Designing an antibody Fv against L-serine dehydratase

The target is Bacillus L-serine dehydratase, possibly a single domain of it: MESCSMFDIVKTNNLSPEIMGTEMGKLARELFILRPEEVNISIYGSFKNVTNKHELQIGFLKGIFSSSEKDMLEKVPFIIDNCTVIKFVEGYAKTSYPYTAKISLLNGTESIEVVTYKNDVGKILISEINGFNVKISENSPNLLVRNKNSCKFLAFITSLFNDYEINIIKIHCSSQKIDNIMVIELDRLPSAKIIERIHSNPYVYTAIVIN

The starting Fv, numbered sequentially along each chain (H: marks heavy-chain residues and L: light; target residues have no prefix): VH: DVQLQESGPSLVKPSQTLSLTCSVTGDSITSNFWSWIRKFPGNRLEYMGFVSKSGDTYYNPSLKSRISITRDTSKNQYYLDLNSVTTEDTATYYCANISRFYWGQGTLVTVSA VL: DIVLTQSPATLSVTPGNSVSLSCRASQSVGRYLHWYQQKSHESPRLLIKYYKVRASGIPSRFSGSGSGTDFTLSINSVETEDFGMYFCQQSKSLPYTFGGGTKLEIK

The predicted pose of the binder on its target:
Amino acid sequence: MESCSMFDIVKTNNLSPEIMGTEMGKLARELFILRPEEVNISIYGSFKNVTNKHELQIGFLKGIFSSSEKDMLEKVPFIIDNCTVIKFVEGYAKTSYPYTAKISLLNGTESIEVVTYKNDVGKILISEINGFNVKISENSPNLLVRNKNSCKFLAFITSLFNDYEINIIKIHCSSQKIDNIMVIELDRLPSAKIIERIHSNPYVYTAIVIN
Amino acid sequence: DVQLQESGPSLVKPSQTLSLTCSVTGDSITSNFWSWIRKFPGNRLEYMGFVSKSGDTYYNPSLKSRISITRDTSKNQYYLDLNSVTTEDTATYYCANISRFYWGQGTLVTVSA
Amino acid sequence: DIVLTQSPATLSVTPGNSVSLSCRASQSVGRYLHWYQQKSHESPRLLIKYYKVRASGIPSRFSGSGSGTDFTLSINSVETEDFGMYFCQQSKSLPYTFGGGTKLEIK
């Protein structure tokens, strides 16, 4: 195993198209509980000029599908046509960051649309979910939640963080009749145990921490 | 609406090949994964395998080389062949698209001399 | 293979009362745990997909919770039509596997 070579490549801060796609795909998939049957990816700005667009596409799909799902969907480049409708397009809208992608995941009547980007220091973040500007704080951990029944969820989450002495710095939420998107800025990264408690809550559809 | 209908013999003798057909309506056989699942007396369910969109197959290792899943795209059907059956293969057999949670009605196949 | 263990094997309940059915996995299945109801001589009927997402047409008295290895199907105010077998199924890893089932009986 060539572990030293892999670490050296990462340490040179060369973020390949495959790595960018993988990280962006992972963020989108964590916000969509169902296995996607349709995937639409639009790339903008400098993504349109990458020399290895095939590696970028492989990256997005690696991020969206786990290895066990890939076995079900066959091999990565070919799986797309056999189980899931996959579309890659180039968009022309101006974006605030040169590496921006819109990822839409669909299963039946359920869908999500996530806009991801790489910021000036190379961090992969989310700018929008279903058109809602999530306003992620880039200097703090942010919990992004798709939830039901905001009052019961807020009671749960505030009690949970109080029990673990985690301070909520800011809450930013969308207004939806069925589903809400809630962004909660925290003073520290929640433990894996806390994250598991959040996912087990009946009012949480999906949740991720961006740090 | 997608519908799956199993057909085939209800009685098979030991050591013979159990052969079943699944007829699919409402979807093309080439657009999805199609599975066989069986339920034994006593309510134990076993996932047997699938044929993929491209025609590749997966088989549960517990069935080893006894199982074959094939399809006929012109008839929009896929098939189960289970070789060298014993009385322990007596079960209700379902065709299914498990990833979309579609199940056929099931067909009981009894293996007895 | 991932083993799913359901408990109890049989659960007797008076209509109107609430129950919880347990499914435990031998290793993490993440969100890929599904619940079915099966009545005699019928095919399995999907109740809950991805551990907590209620299938279309399923009454709100059915709900799912849990994560990782420990999952629960809850039935609030059981009705007489809820009698039958309940199975969990994982789709994390091939071969997909099913729990041994819980029989729900009217007391």

All structures and effects here are computed rather than measured, by comparing how predicted interfaces score.

1. What does L:Y32E in CDR-L1 do to the starting design? Prediction: The modelled interaction gets stronger, and this candidate becomes the current lead. The tyrosine hydrogen-bonds to Arg29 and Glu69, whereas the glutamate forms a salt bridge with Arg35. An acid plausibly suits this arginine-bearing patch, though the pose also shifts, and L:Arg31 trades a backbone hydrogen bond at Ile33 for one at Glu30.

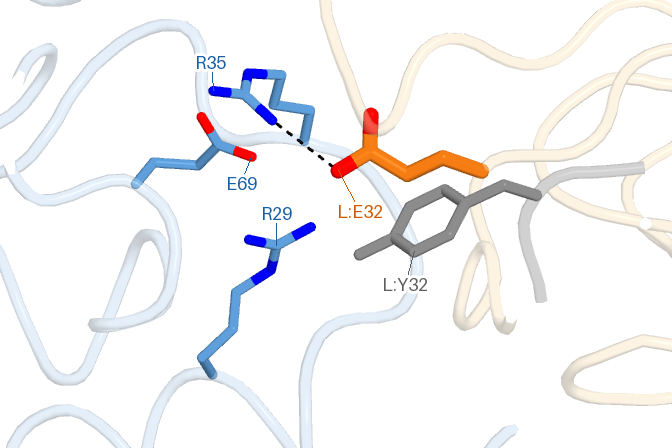
L:Y32E beside Arg29, Arg35 and Glu69, with the old side chain gray, the new one orange and target residues blue. Dashes in these pictures mark polar contacts in a single prediction; the text follows the consensus of the predictions, so the two can differ.

2. How does H:K53R in CDR-H2 compare with the current lead? Prediction: It scores about the same and is not kept. Lysine rests against Asp81 and Asn82; arginine rests against Asp81 and Thr84 and hydrogen-bonds to the backbone of Asp81 and Cys83. Either long, basic side chain seems acceptable here.

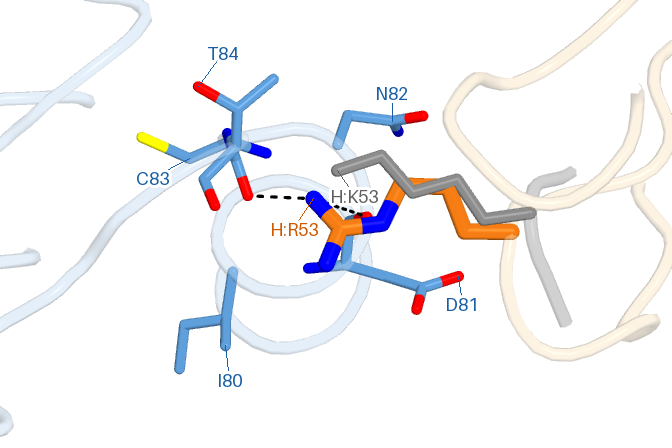
H:K53R with target residues Ile80 through Thr84.

3. What follows from H:N32F in CDR-H1? Prediction: The replacement is computed to be favorable and is carried forward. Asparagine has no lasting contact, while the phenyl ring lies against Glu37 and Asn82, probably covering otherwise unused surface. The pose moves too, adding hydrogen bonds from H:Ser54 to Asp81 and L:Ser67 to Glu196, and a salt bridge from L:Glu32 to Arg29.

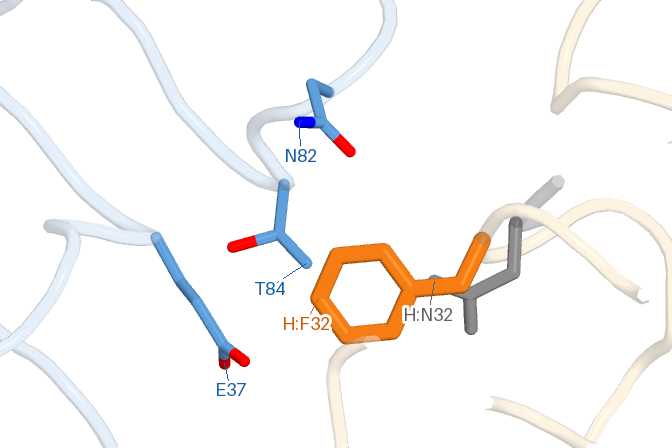
H:N32F with Glu37, Asn82 and Thr84.

4. What happens when H:S99N in CDR-H3 is combined with L:K92G in CDR-L3? Prediction: This candidate scores above the current lead and takes its place. H:Ser99 has no regular partner, and the asparagine only grazes Arg35. Glycine gives up the lysine's packing against Ser68 and Glu69 and its hydrogen bond to the Ser68 backbone; the L:Ser67 bond to Glu196 also goes. These contacts do not explain the gain, and neither replacement can be credited alone.

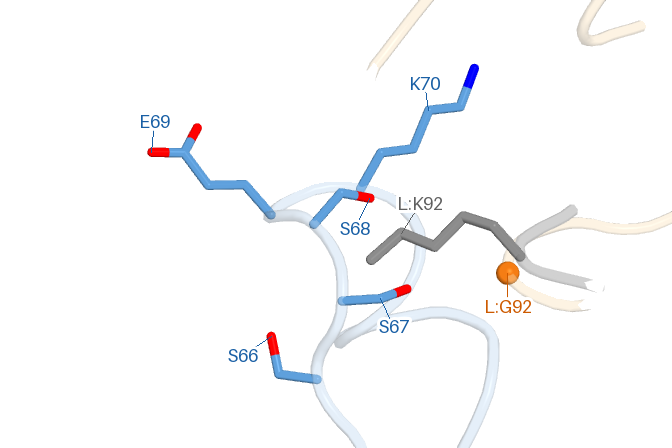
L:K92G with target residues Ser66 through Lys70.

5. How do L:S91R and L:Y96S, both in CDR-L3, fare together? Prediction: The modelled interaction is essentially unchanged, so neither is adopted. L:Ser91 hydrogen-bonds to Arg35 through its backbone, whereas arginine puts a like charge beside it. Neither residue at L:96 steadily engages the target. L:Glu32 loses its bridge to Arg29, but new heavy-chain contacts with Asp81 and Asn82 may compensate.

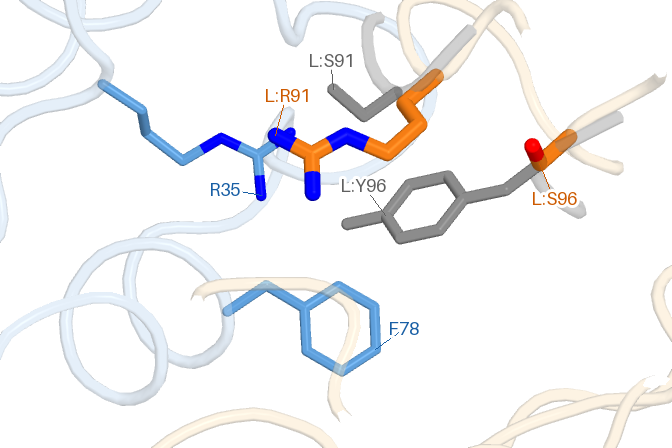
L:S91R and L:Y96S with Arg35 and Phe78.

6. What about L:S91D alone? Prediction: It scores far below the current lead. Aspartate keeps the backbone hydrogen bond to Arg35 and adds a salt bridge, and L:Glu32 gains one with Lys75. However, H:Ser52 and H:Ser54 lose their hydrogen bonds to Asp81. The inference is that an attractive local charge pair can cost more elsewhere than it earns.

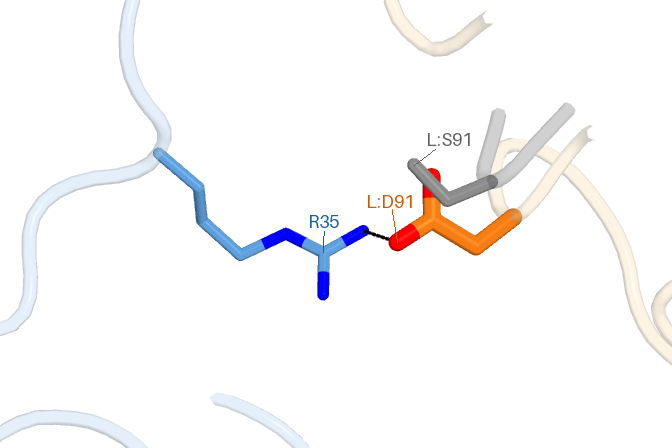
L:S91D beside Arg35.

7. What is the effect of H:R100F in CDR-H3? Prediction: The candidate is predicted to bind much worse. Arginine lies against Glu37 and forms a salt bridge with it; with phenylalanine, the complex cannot be placed reliably. A neutral ring cannot supply that charge pairing, which may be the cause.

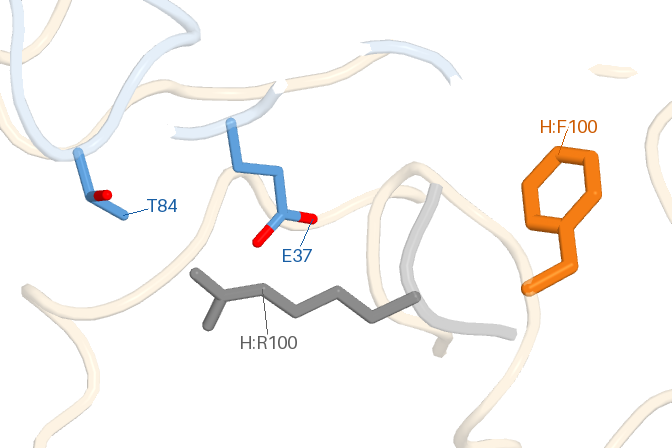
H:R100F, overlaid on the earlier design's pose, with Glu37 and Thr84.

8. Where does L:Y50L in CDR-L2 lead? Prediction: It is computed to be strongly unfavorable. Tyrosine lies along Ile33, Leu34 and Arg35 and hydrogen-bonds to the Arg35 backbone. The leucine candidate has no trustworthy pose, perhaps because it lacks both the broad ring and the hydroxyl.

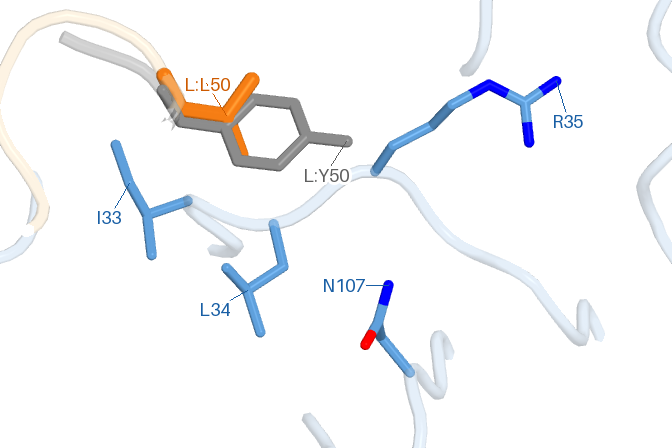
L:Y50L with Ile33, Leu34, Arg35 and Asn107.

9. How does L:K52F, also in CDR-L2, fare? Prediction: The modelled interaction gets much weaker. Lysine packs against Ile33 and Tyr205 and hydrogen-bonds to the backbone of His199, Val204 and Tyr205. Phenylalanine has no side-chain donor for those carbonyls, a likely reason that no dependable pose emerges.

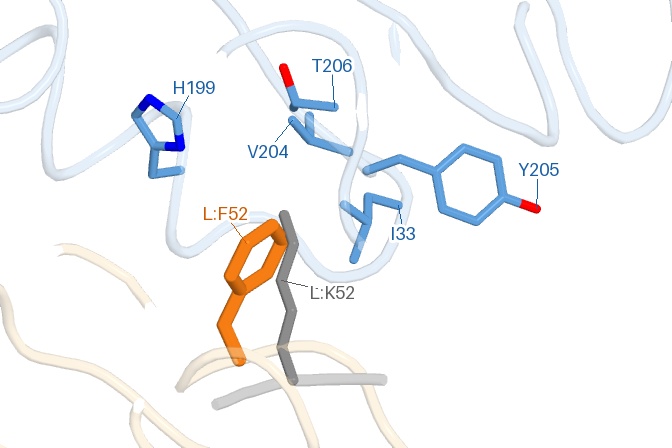
L:K52F with Ile33, His199, Val204 and Tyr205.

10. And L:K52R at the same position? Prediction: This candidate scores below the current lead. Arginine packs against Ile33 and His199 and keeps the bond to the Tyr205 backbone, but loses those to His199 and Val204. Positive charge alone appears insufficient; lysine's compact ammonium tip probably fits the carbonyls better.

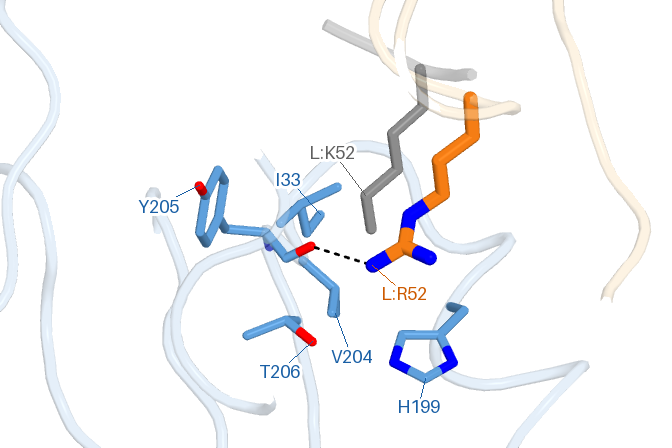
L:K52R with Ile33, His199, Val204 and Tyr205.

11. What does H:F33N in CDR-H1 do? Prediction: The replacement is computed to be unfavorable. Ring packing against Asn82 becomes a hydrogen bond to it, the pose shifts, and the H:Ser54 backbone loses its bond to Asp81. The ring's bulk may help seat the neighboring loop.

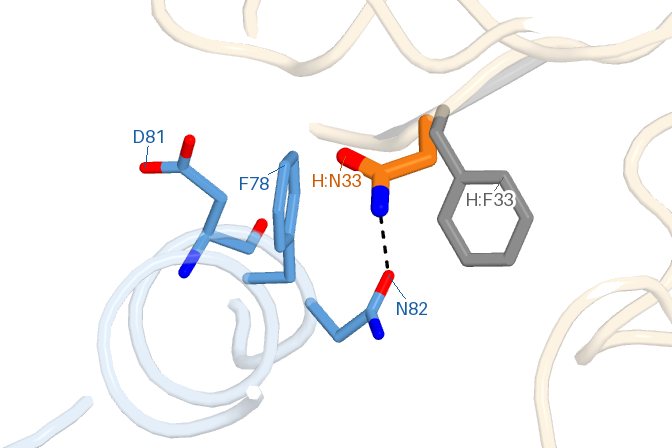
H:F33N with Phe78, Asp81 and Asn82.

12. What comes of L:Y50F? Prediction: The modelled interaction gets weaker, though less so than with leucine. Phenylalanine still covers Leu34 and Arg35 but loses Ile33 and the hydrogen bond to the Arg35 backbone. The L:Glu32 bridge to Arg29 and the H:Ser54 backbone bond to Asp81 also disappear, despite some new packing elsewhere. Together, the two replacements suggest that ring and hydroxyl both contribute.

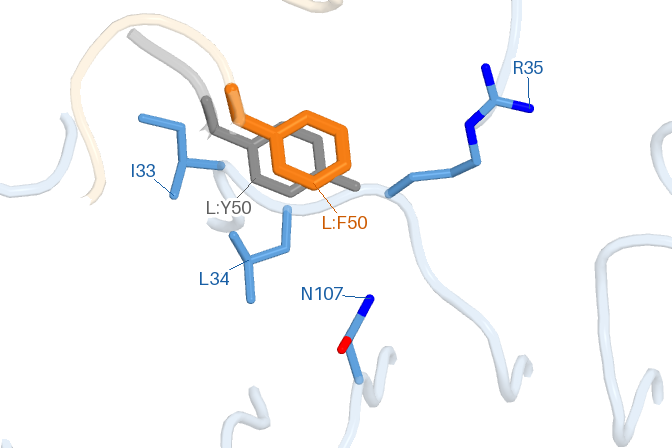
L:Y50F with Ile33, Leu34, Arg35 and Asn107.

13. How does H:F32R compare? Prediction: It is expected to bind worse. Arginine abandons the ring's packing against Glu37 and Asn82 and only brushes Thr84. The L:Ser67 bond to Glu196 returns, but the H:Ser54 backbone bond to Asp81 is lost. With asparagine also scoring below phenylalanine, this spot seems to prefer a flat, nonpolar face.

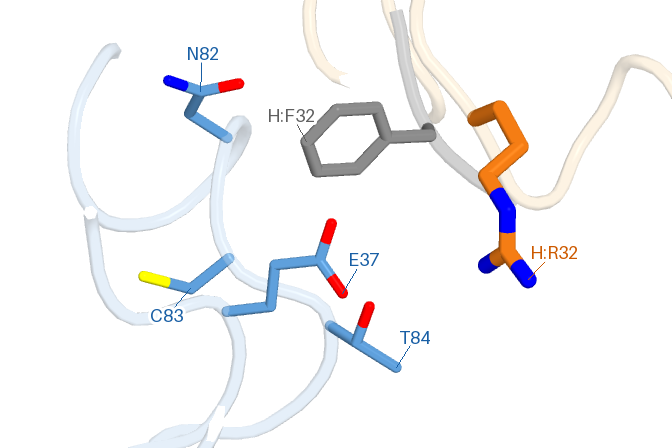
H:F32R with Glu37, Asn82, Cys83 and Thr84.

14. What results from L:Y51R in CDR-L2? Prediction: The candidate scores far below the current lead. Tyrosine makes only glancing contact with His199, as arginine does with Ile33 and His199, and L:Arg31 loses its bond to the Glu30 backbone. Such small contact changes leave the size of the drop unexplained.

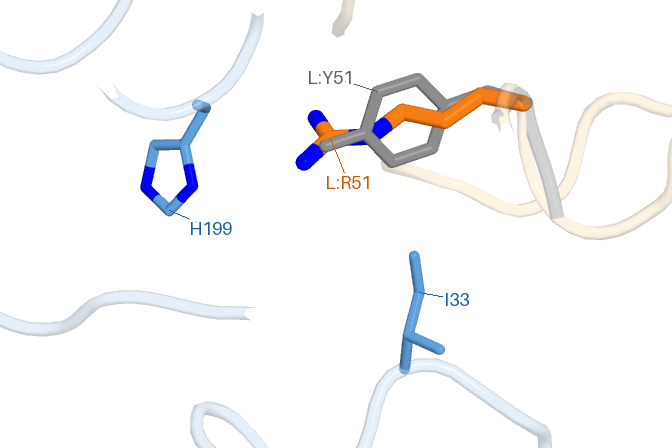
L:Y51R with Ile33 and His199.

The best design is candidate 4, carrying L:Y32E, H:N32F, H:S99N and L:K92G. It has a confidently modelled interface and is predicted to bind far better than the start.

Its sequence is: VH: DVQLQESGPSLVKPSQTLSLTCSVTGDSITSFFWSWIRKFPGNRLEYMGFVSKSGDTYYNPSLKSRISITRDTSKNQYYLDLNSVTTEDTATYYCANINRFYWGQGTLVTVSA VL: DIVLTQSPATLSVTPGNSVSLSCRASQSVGRELHWYQQKSHESPRLLIKYYKVRASGIPSRFSGSGSGTDFTLSINSVETEDFGMYFCQQSGSLPYTFGGGTKLEIK

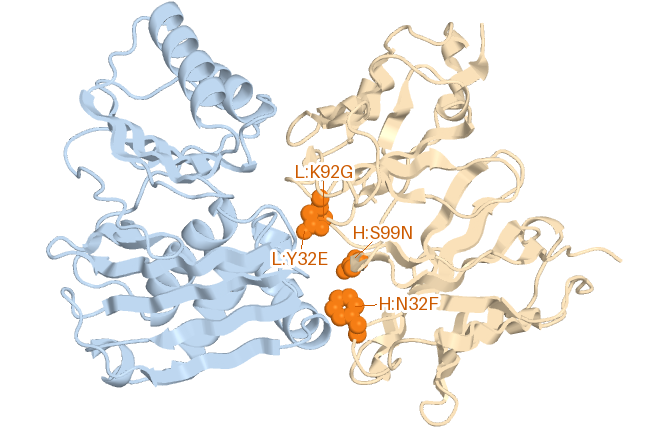
The final complex, with the target pale blue, the binder pale orange and side chains that differ from the start as orange spheres.

On the light chain, the predictions favor an acid at L:32 to pair with Arg29 and Arg35, tyrosine at L:50 along Ile33 to Arg35, and lysine at L:52 to meet the backbone of His199, Val204 and Tyr205. On the heavy chain, they favor phenylalanine at H:32 and H:33 against Asn82, arginine at H:100 for Glu37, and either lysine or arginine at H:53. Hydrogen bonds from H:Ser52 and H:Ser54 to Asp81 appear worth preserving, while H:Asn99 and L:Gly92 are supported only as a pair.

The predictions argue against aspartate at L:91, arginine at L:51, polar replacements for the CDR-H1 rings, and phenylalanine at L:52 or H:100. Even conservative swaps at L:50 and L:52 are computed to be unfavorable.